# A minibinder against a sugar 3,4-ketoisomerase

How can one small protein satisfy backbone hydrogen-bonding groups, greasy side chains and charges of both signs at once? This site on a Methylobacterium sugar 3,4-ketoisomerase presents them all to a 65-residue minibinder. Every structure and binding effect here is a computational prediction, with no laboratory measurement behind it.

Target sequence: MEAMRGAALLGPNVNVDPRGRLVAFEAFDNLPFVPQRVFVMEVDDATVTRGGHANSCDEVIVALRGAATIALDNGEETATVRLNGDHAPLWISAGILIRLENFEAGTLLLVCASERYGDTRHYAQPQKALITGEAAIGGRDR

Starting binder: MSLFEVMLEVAEIMVRAHNAESDEELDEQIDALEDVAEENPEFEIDIDVEMDGDDLDIIVEGQPR

The predicted pose of the binder on its target:
Amino acid sequence: MEAMRGAALLGPNVNVDPRGRLVAFEAFDNLPFVPQRVFVMEVDDATVTRGGHANSCDEVIVALRGAATIALDNGEETATVRLNGDHAPLWISAGILIRLENFEAGTLLLVCASERYGDTRHYAQPQKALITGEAAIGGRDR
Amino acid sequence: MSLFEVMLEVAEIMVRAHNAESDEELDEQIDALEDVAEENPEFEIDIDVEMDGDDLDIIVEGQPR
């Protein structure tokens, strides 16, 4: 489901059993890039915000527990996506300004990025020239 | 193991850390995160744990060295 030009919810959903074991899923088989950086964050302090920048790389974000709002700005429009118990991964093109906010306490996010940290540029505003209109499944290379 | 597979293991440990019912159980999971980093030296794995009262914020980031 497209959230805006440059960001879309992927399927299928990721499931986590109650004991914390990831019951891994087709969503990870369909990542549009080979991850070059992965981070996992737990946020117990619901007042925290993250992001506030656009990246030179693509990202995929999934909520493994809890919920968070992903605010998006592609330079032409803004939108929000609530990531929660559906566990649908969100693909975000390079160039999209993102902010993570309104966390439920105890939220666990998994983020995959298409570039290593040292190769990634950060921008204070959306970078429309970097934005693609679809996830690059099958190896779109830049 | 690939970076992605290592970080999935990290995610599972972090779910268990969240579900810990005692300080001892939590410490065991923090130690397990450190063990994953030590066992996979081909990756740069940075563990940042912050506690403020009952709040536990953990960020683990991995990438190739």

The binder lays its first helix across the site and pairs its second strand with the target's V38 to E42. Mutations are always in the binder, and target residues are identified as such. Each mutant is compared with the incumbent, the best design so far.

## The helix and the paired strand

Problem: M7 rests on target V38, and V60 pairs with the backbone of target V40. What do M7L and V60Y do?

Solution: They bring a large predicted loss, with no reliable placement of the binder. Branching at 7 or bulk at 60 may disturb the fit.

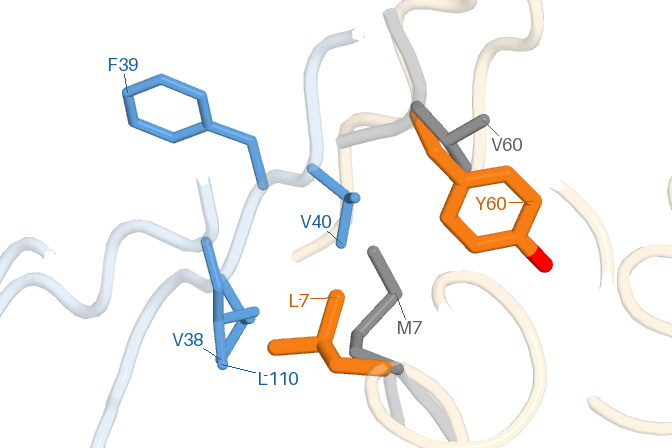
M7L and V60Y on the incumbent's pose near target V38 and V40, with old side chains gray, new ones orange and target residues blue. Throughout, dashed lines are the polar contacts of just the one model drawn; the text follows the consensus of the predictions, so the two can differ.

Problem: F4 packs against target F28 and C112, D54 has no lasting contact, and E61 lies against target R37 and F39, forming a salt bridge with the arginine. What follows from F4Y, D54E and E61G?

Solution: The predicted loss is large. The binder shifts, and Y4 hydrogen-bonds to the backbone of target F28 and D29. Glycine cannot keep the salt bridge, which may contribute.

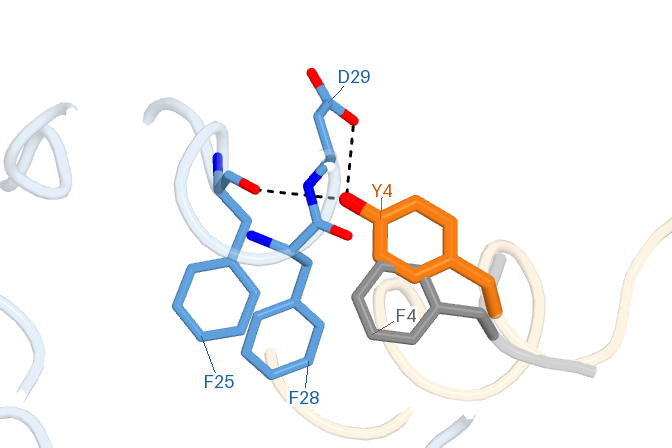
F4Y near target F25, F28 and D29, with the incumbent overlaid on the mutant's pose.

Problem: D57 hydrogen-bonds to target D44's backbone, I58 pairs with target E42, and I59 touches target M41. How do D57W, I58N and I59W fare?

Solution: They are predicted to be severely damaging, and no dependable pose emerges. Changing three consecutive residues may upset the strand pairing.

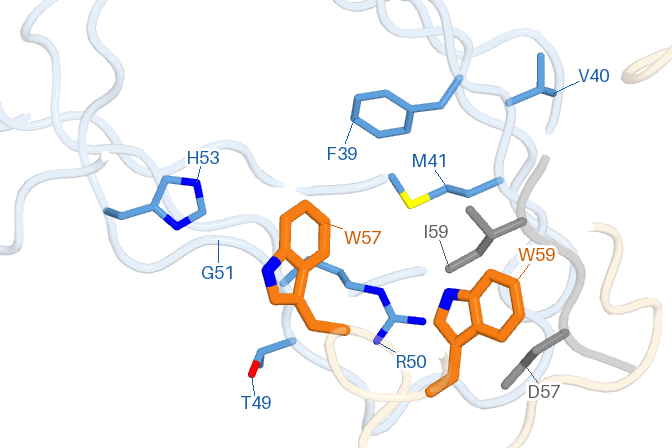
D57W and I59W on the incumbent's pose, near target F39, M41 and R50.

Problem: L8 grazes target L22 and L110, while I59 meets target M41. What about L8E with I59T?

Solution: The pair gives a predicted loss. E8 lies against target L22 and F25, and T59 only brushes target V40 and M41. An acid beside greasy residues or reduced packing at 59 could be responsible.

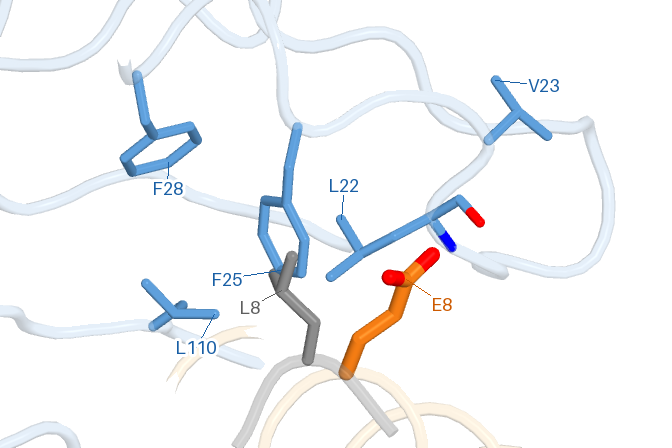
L8E beside target L22, F25 and F28.

Problem: V15 only skims target R65 and L108, and I59 still rests on target M41. What happens with V15I and I59Y?

Solution: A predicted gain makes this mutant the incumbent. I15 packs against target G20 and L108, while Y59 covers target F39 and M41 and hydrogen-bonds to target R37. Both larger side chains plausibly fill spare room, though their contributions are not separated.

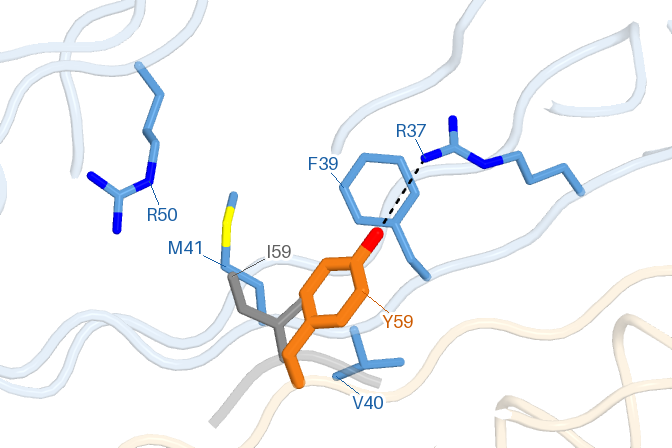
I59Y beside target R37, F39 and M41.

## The hydrophobic patch and its surroundings

Problem: L8 now sits against target L22 and F25, G62 pairs with target V38, and Q63 contacts target R37, R116 and Y117. What comes of L8V, G62A and Q63E?

Solution: A large loss is predicted. Yet those contacts survive, and E63 adds a salt bridge to target R116, so the contacts do not explain it.

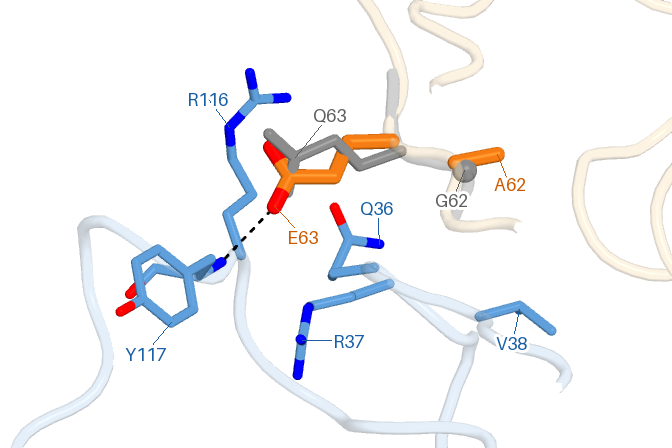
Q63E and G62A near target R37, V38, R116 and Y117.

Problem: What does L8R do alone, replacing the leucine against target L22 and F25?

Solution: It is predicted to be damaging. R8 keeps both neighbors and hydrogen-bonds to target L22's backbone. That bond may not repay the cost of partly burying a charge.

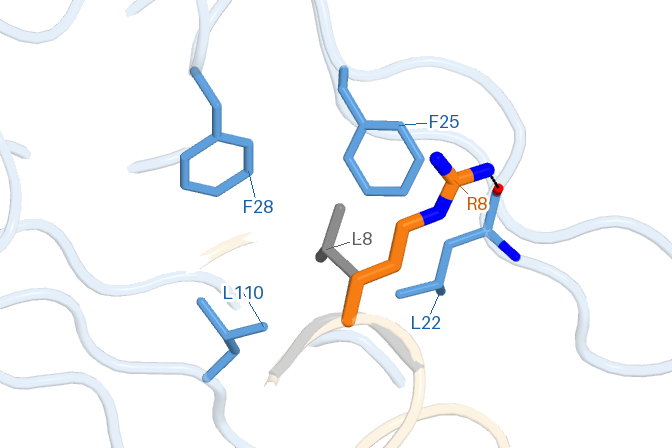
L8R beside target L22 and F25.

Problem: F4 touches target F28 and C112, and L8 touches target L22 and F25. How does the patch take F4Y with L8F?

Solution: The result is a large predicted loss. Y4 hydrogen-bonds to target L31's backbone, F8 reaches target F28, and M14 leaves target L108. The added bulk may unseat the helix.

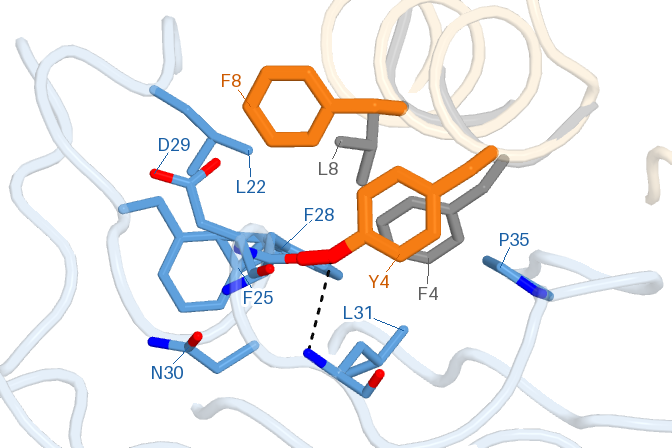
F4Y and L8F near target F25, F28 and L31, with the incumbent overlaid on the mutant's pose.

Problem: L8 contacts target L22 and F25, E61 bridges to target R37, and the binder's R65 grazes target R116. What do L8M, E61R and R65Y yield?

Solution: They are predicted to be very damaging, leaving the pose uncertain. Repulsion between R61 and target R37 is one plausible cause.

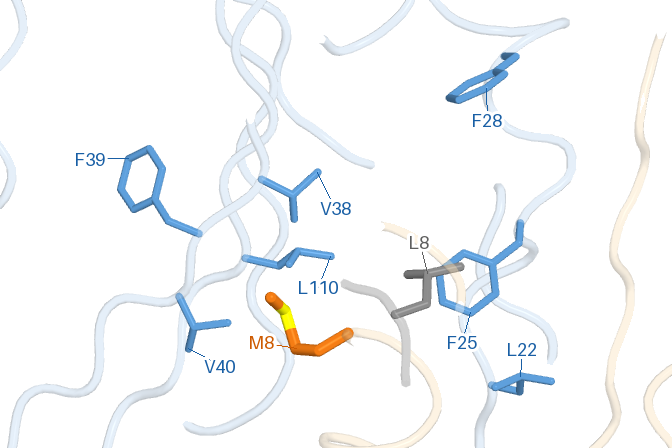
L8M near target L22, F25 and F28.

## Side chains along the strand

Problem: I58 pairs with target E42 through its backbone, and P64 touches target Q36. What is the effect of I58H and P64W?

Solution: The effect is a predicted loss. Both contacts remain, and H58 adds hydrogen bonds to target E42 and D44. The cost may lie within the binder, since histidine favors strands less than isoleucine does.

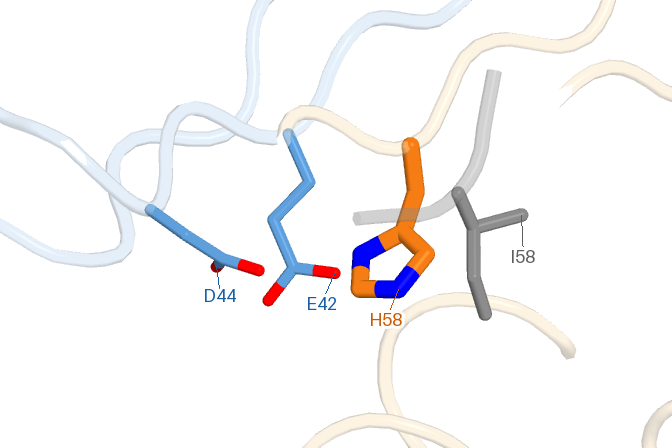
I58H beside target E42 and D44.

Problem: Y59 spans target F39 and M41 and hydrogen-bonds to target R37. What does Y59T change?

Solution: It is predicted to be damaging. Of those partners, T59 keeps only target M41. This lone mutation suggests that tyrosine's reach matters.

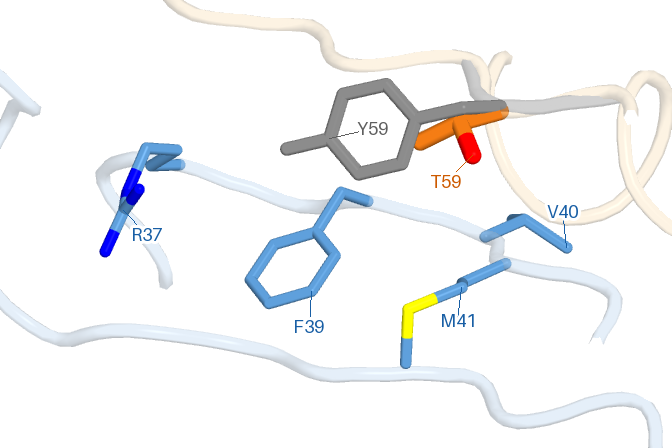
Y59T beside target R37, F39 and M41.

Problem: I58 pairs with target E42, and E61 meets target R37 and F39. Where do I58E and E61A lead?

Solution: They lead to a large predicted loss and no trustworthy pose. Alanine forfeits the salt bridge, and E58 may repel target E42.

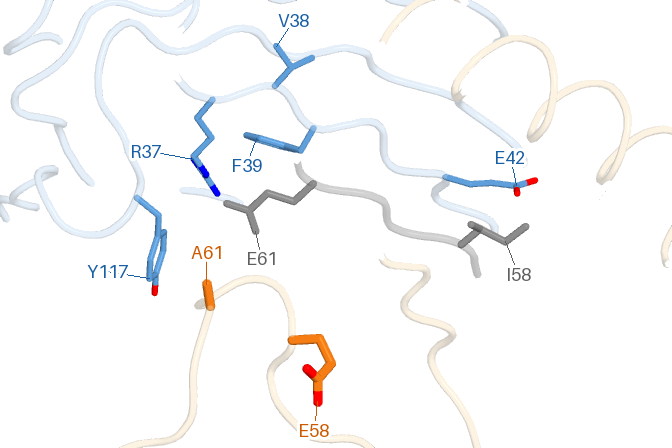
E61A and I58E on the incumbent's pose, near target R37, F39 and E42.

Problem: With the same partners, target E42 for I58 and target R37 and F39 for E61, how do I58V and E61D compare?

Solution: Here too the predicted loss is large. D61 still bridges to target R37, but the binder shifts and V58 loses its backbone pairing. Side-chain length may matter as well as charge.

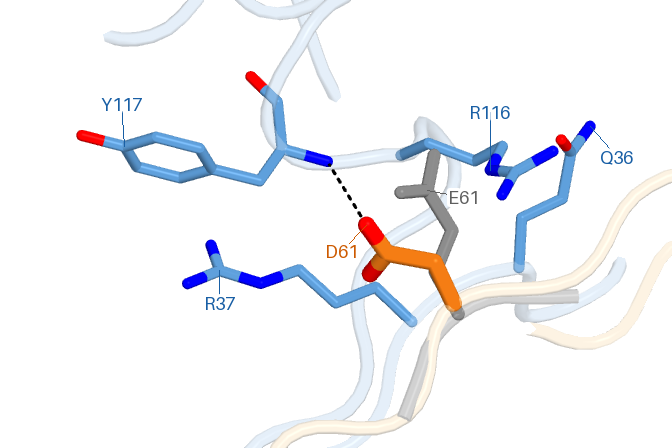
E61D near target R37, R116 and Y117, with the incumbent overlaid on the mutant's pose.

## The charged margins

Problem: L8 lies on target L22 and F25, while D57 sits near the like charge of target D44. What results from L8R and D57K?

Solution: The mutant is predicted to be highly damaging. The binder moves, R8 bridges to target D29, and K57 finds no stable partner. L8R alone causes no such shift, which implicates D57K or the combination.

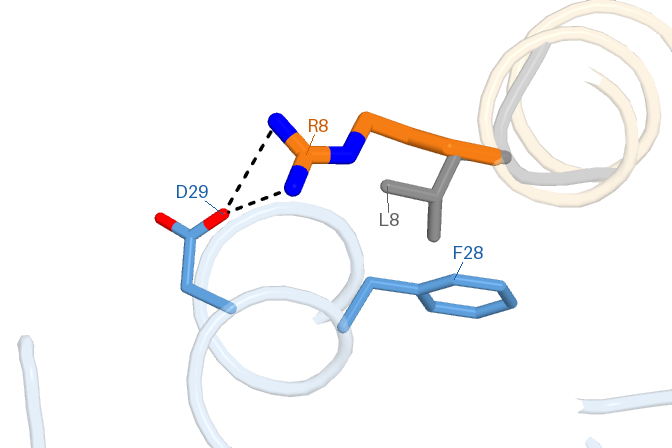
L8R near target F28 and D29, with the incumbent overlaid on the mutant's pose.

Problem: L8 touches target L22 and F25, V10 skims target V40, and E61 bridges to target R37. What about L8V, V10T and E61Y?

Solution: A large predicted loss follows, without a credible pose. Every mutant that replaces E61 fares poorly, suggesting that it matters, although none changes it alone.

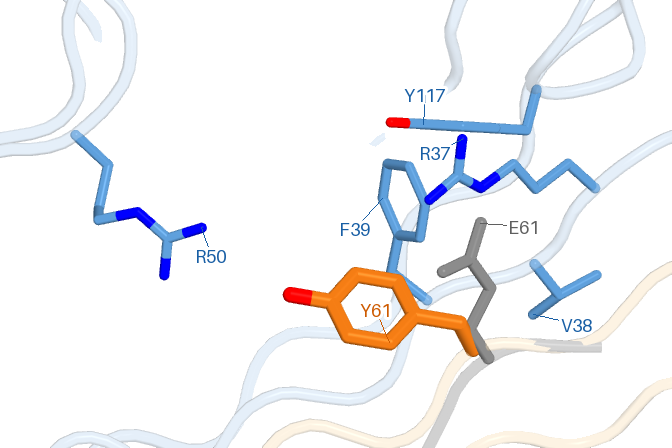
E61Y near target R37, F39 and Y117.

Problem: L8 rests on target L22 and F25, H18 hydrogen-bonds to target E42 and R65, and D55 lies near target D44. How do L8R, H18R and D55R fare?

Solution: They are predicted to be advantageous, and this mutant becomes the incumbent. R8 bonds to target L22's backbone. R18 forms salt bridges with target E42 and D44, despite nearby target R65, and R55 replaces a repelling acid. Since L8R alone is a predicted loss, the gain probably comes from one or both of the other mutations.

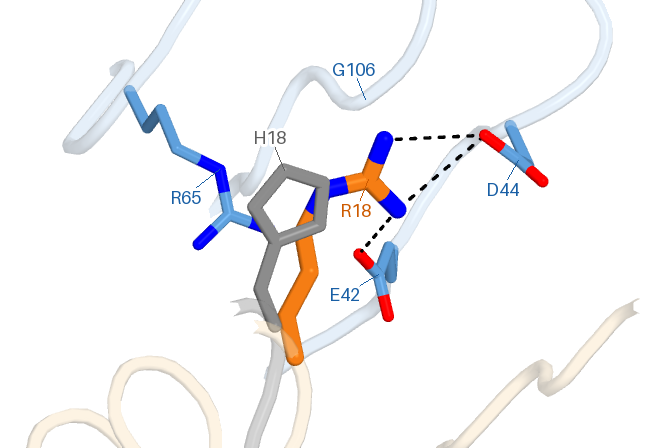
H18R beside target E42, D44 and R65.

## The helix face and the strand's end

Problem: F4 packs against target F28 and C112. What does F4L do?

Solution: It yields a predicted gain and is carried forward. L4 nestles among target F25, F28 and V38, and I15 picks up target V16. The smaller side chain may let the helix sit more snugly.

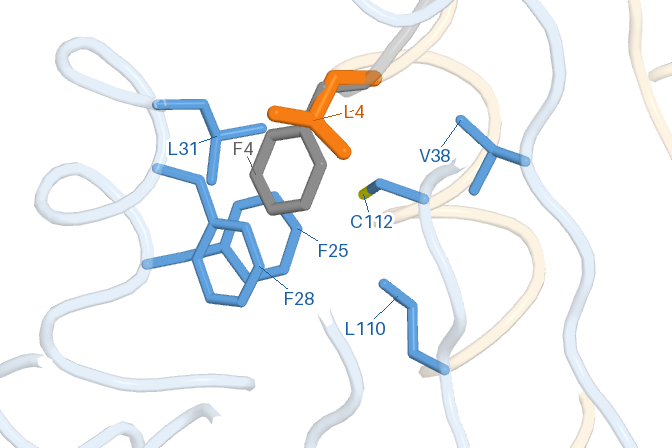
F4L among target F25, F28, V38 and C112.

Problem: M7 rests on target V38. What happens with M7L alone?

Solution: The predicted loss is large. L7 touches target F28, V38, V40 and L110, but R8 loses its hydrogen bond to target L22 and A11 leaves target V40. Branched leucine may displace the helix where flexible methionine fits.

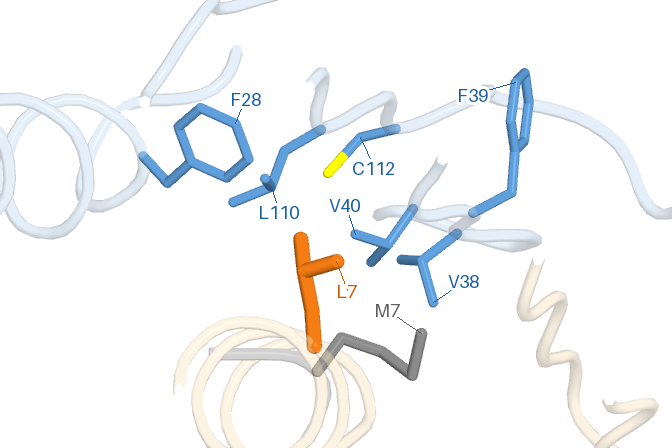
M7L among target F28, V38, V40 and L110.

Problem: R8 hydrogen-bonds to target L22's backbone, and Q63 to target Y117's while touching target R37 and R116. What follows from R8E and Q63R?

Solution: They are predicted to be damaging. Both hydrogen bonds disappear, and R63 merely grazes target Q36, perhaps repelled by the target's arginines.

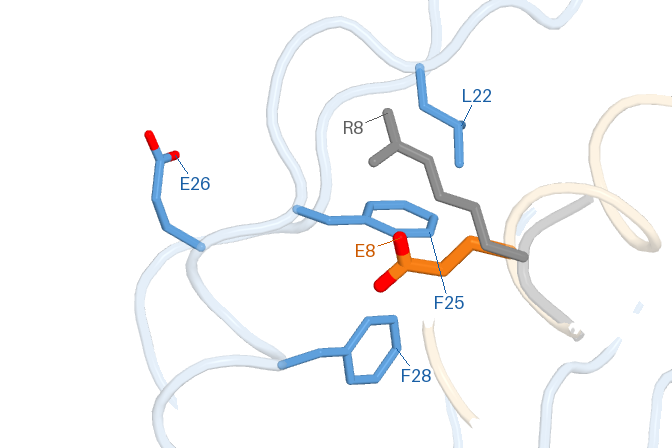
R8E beside target L22, F25 and E26.

## What the target asks of a binder

The best design carries F4L, L8R, V15I, H18R, D55R and I59Y. It shows a large predicted gain over the start, with a confidently modelled interface.

Final binder: MSLLEVMREVAEIMIRARNAESDEELDEQIDALEDVAEENPEFEIDIDVEMDGDRLDIYVEGQPR

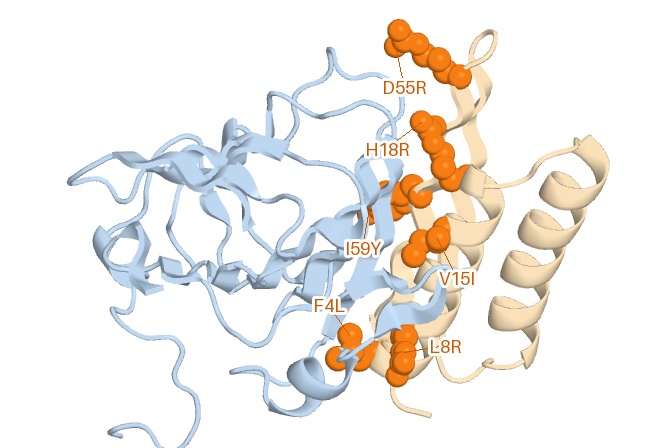
The final complex, with the target pale blue, the binder pale orange and side chains that differ from the start as orange spheres.

The predictions favor a binder strand that pairs through positions 58, 60 and 62 with target E42, V40 and V38. Along it, they favor tyrosine at 59 over target F39 and M41, and, less certainly, glutamate at 61 and glutamine at 63 beside target R37.

On the helix, they favor leucine at 4 and methionine at 7 against the target's hydrophobic patch, with isoleucine at 15 beside target L108. Arginines at 18 and 55, favored as a set, face target E42, D44 and D45. Arginine at 8 is retained without evidence that it helps by itself.

The predictions argue against leucine at 7 and threonine at 59. Evidence from combined mutations also discourages tyrosine at 4 and replacing I58 or E61. Added contacts are no guarantee of a predicted gain, particularly when they displace existing ones.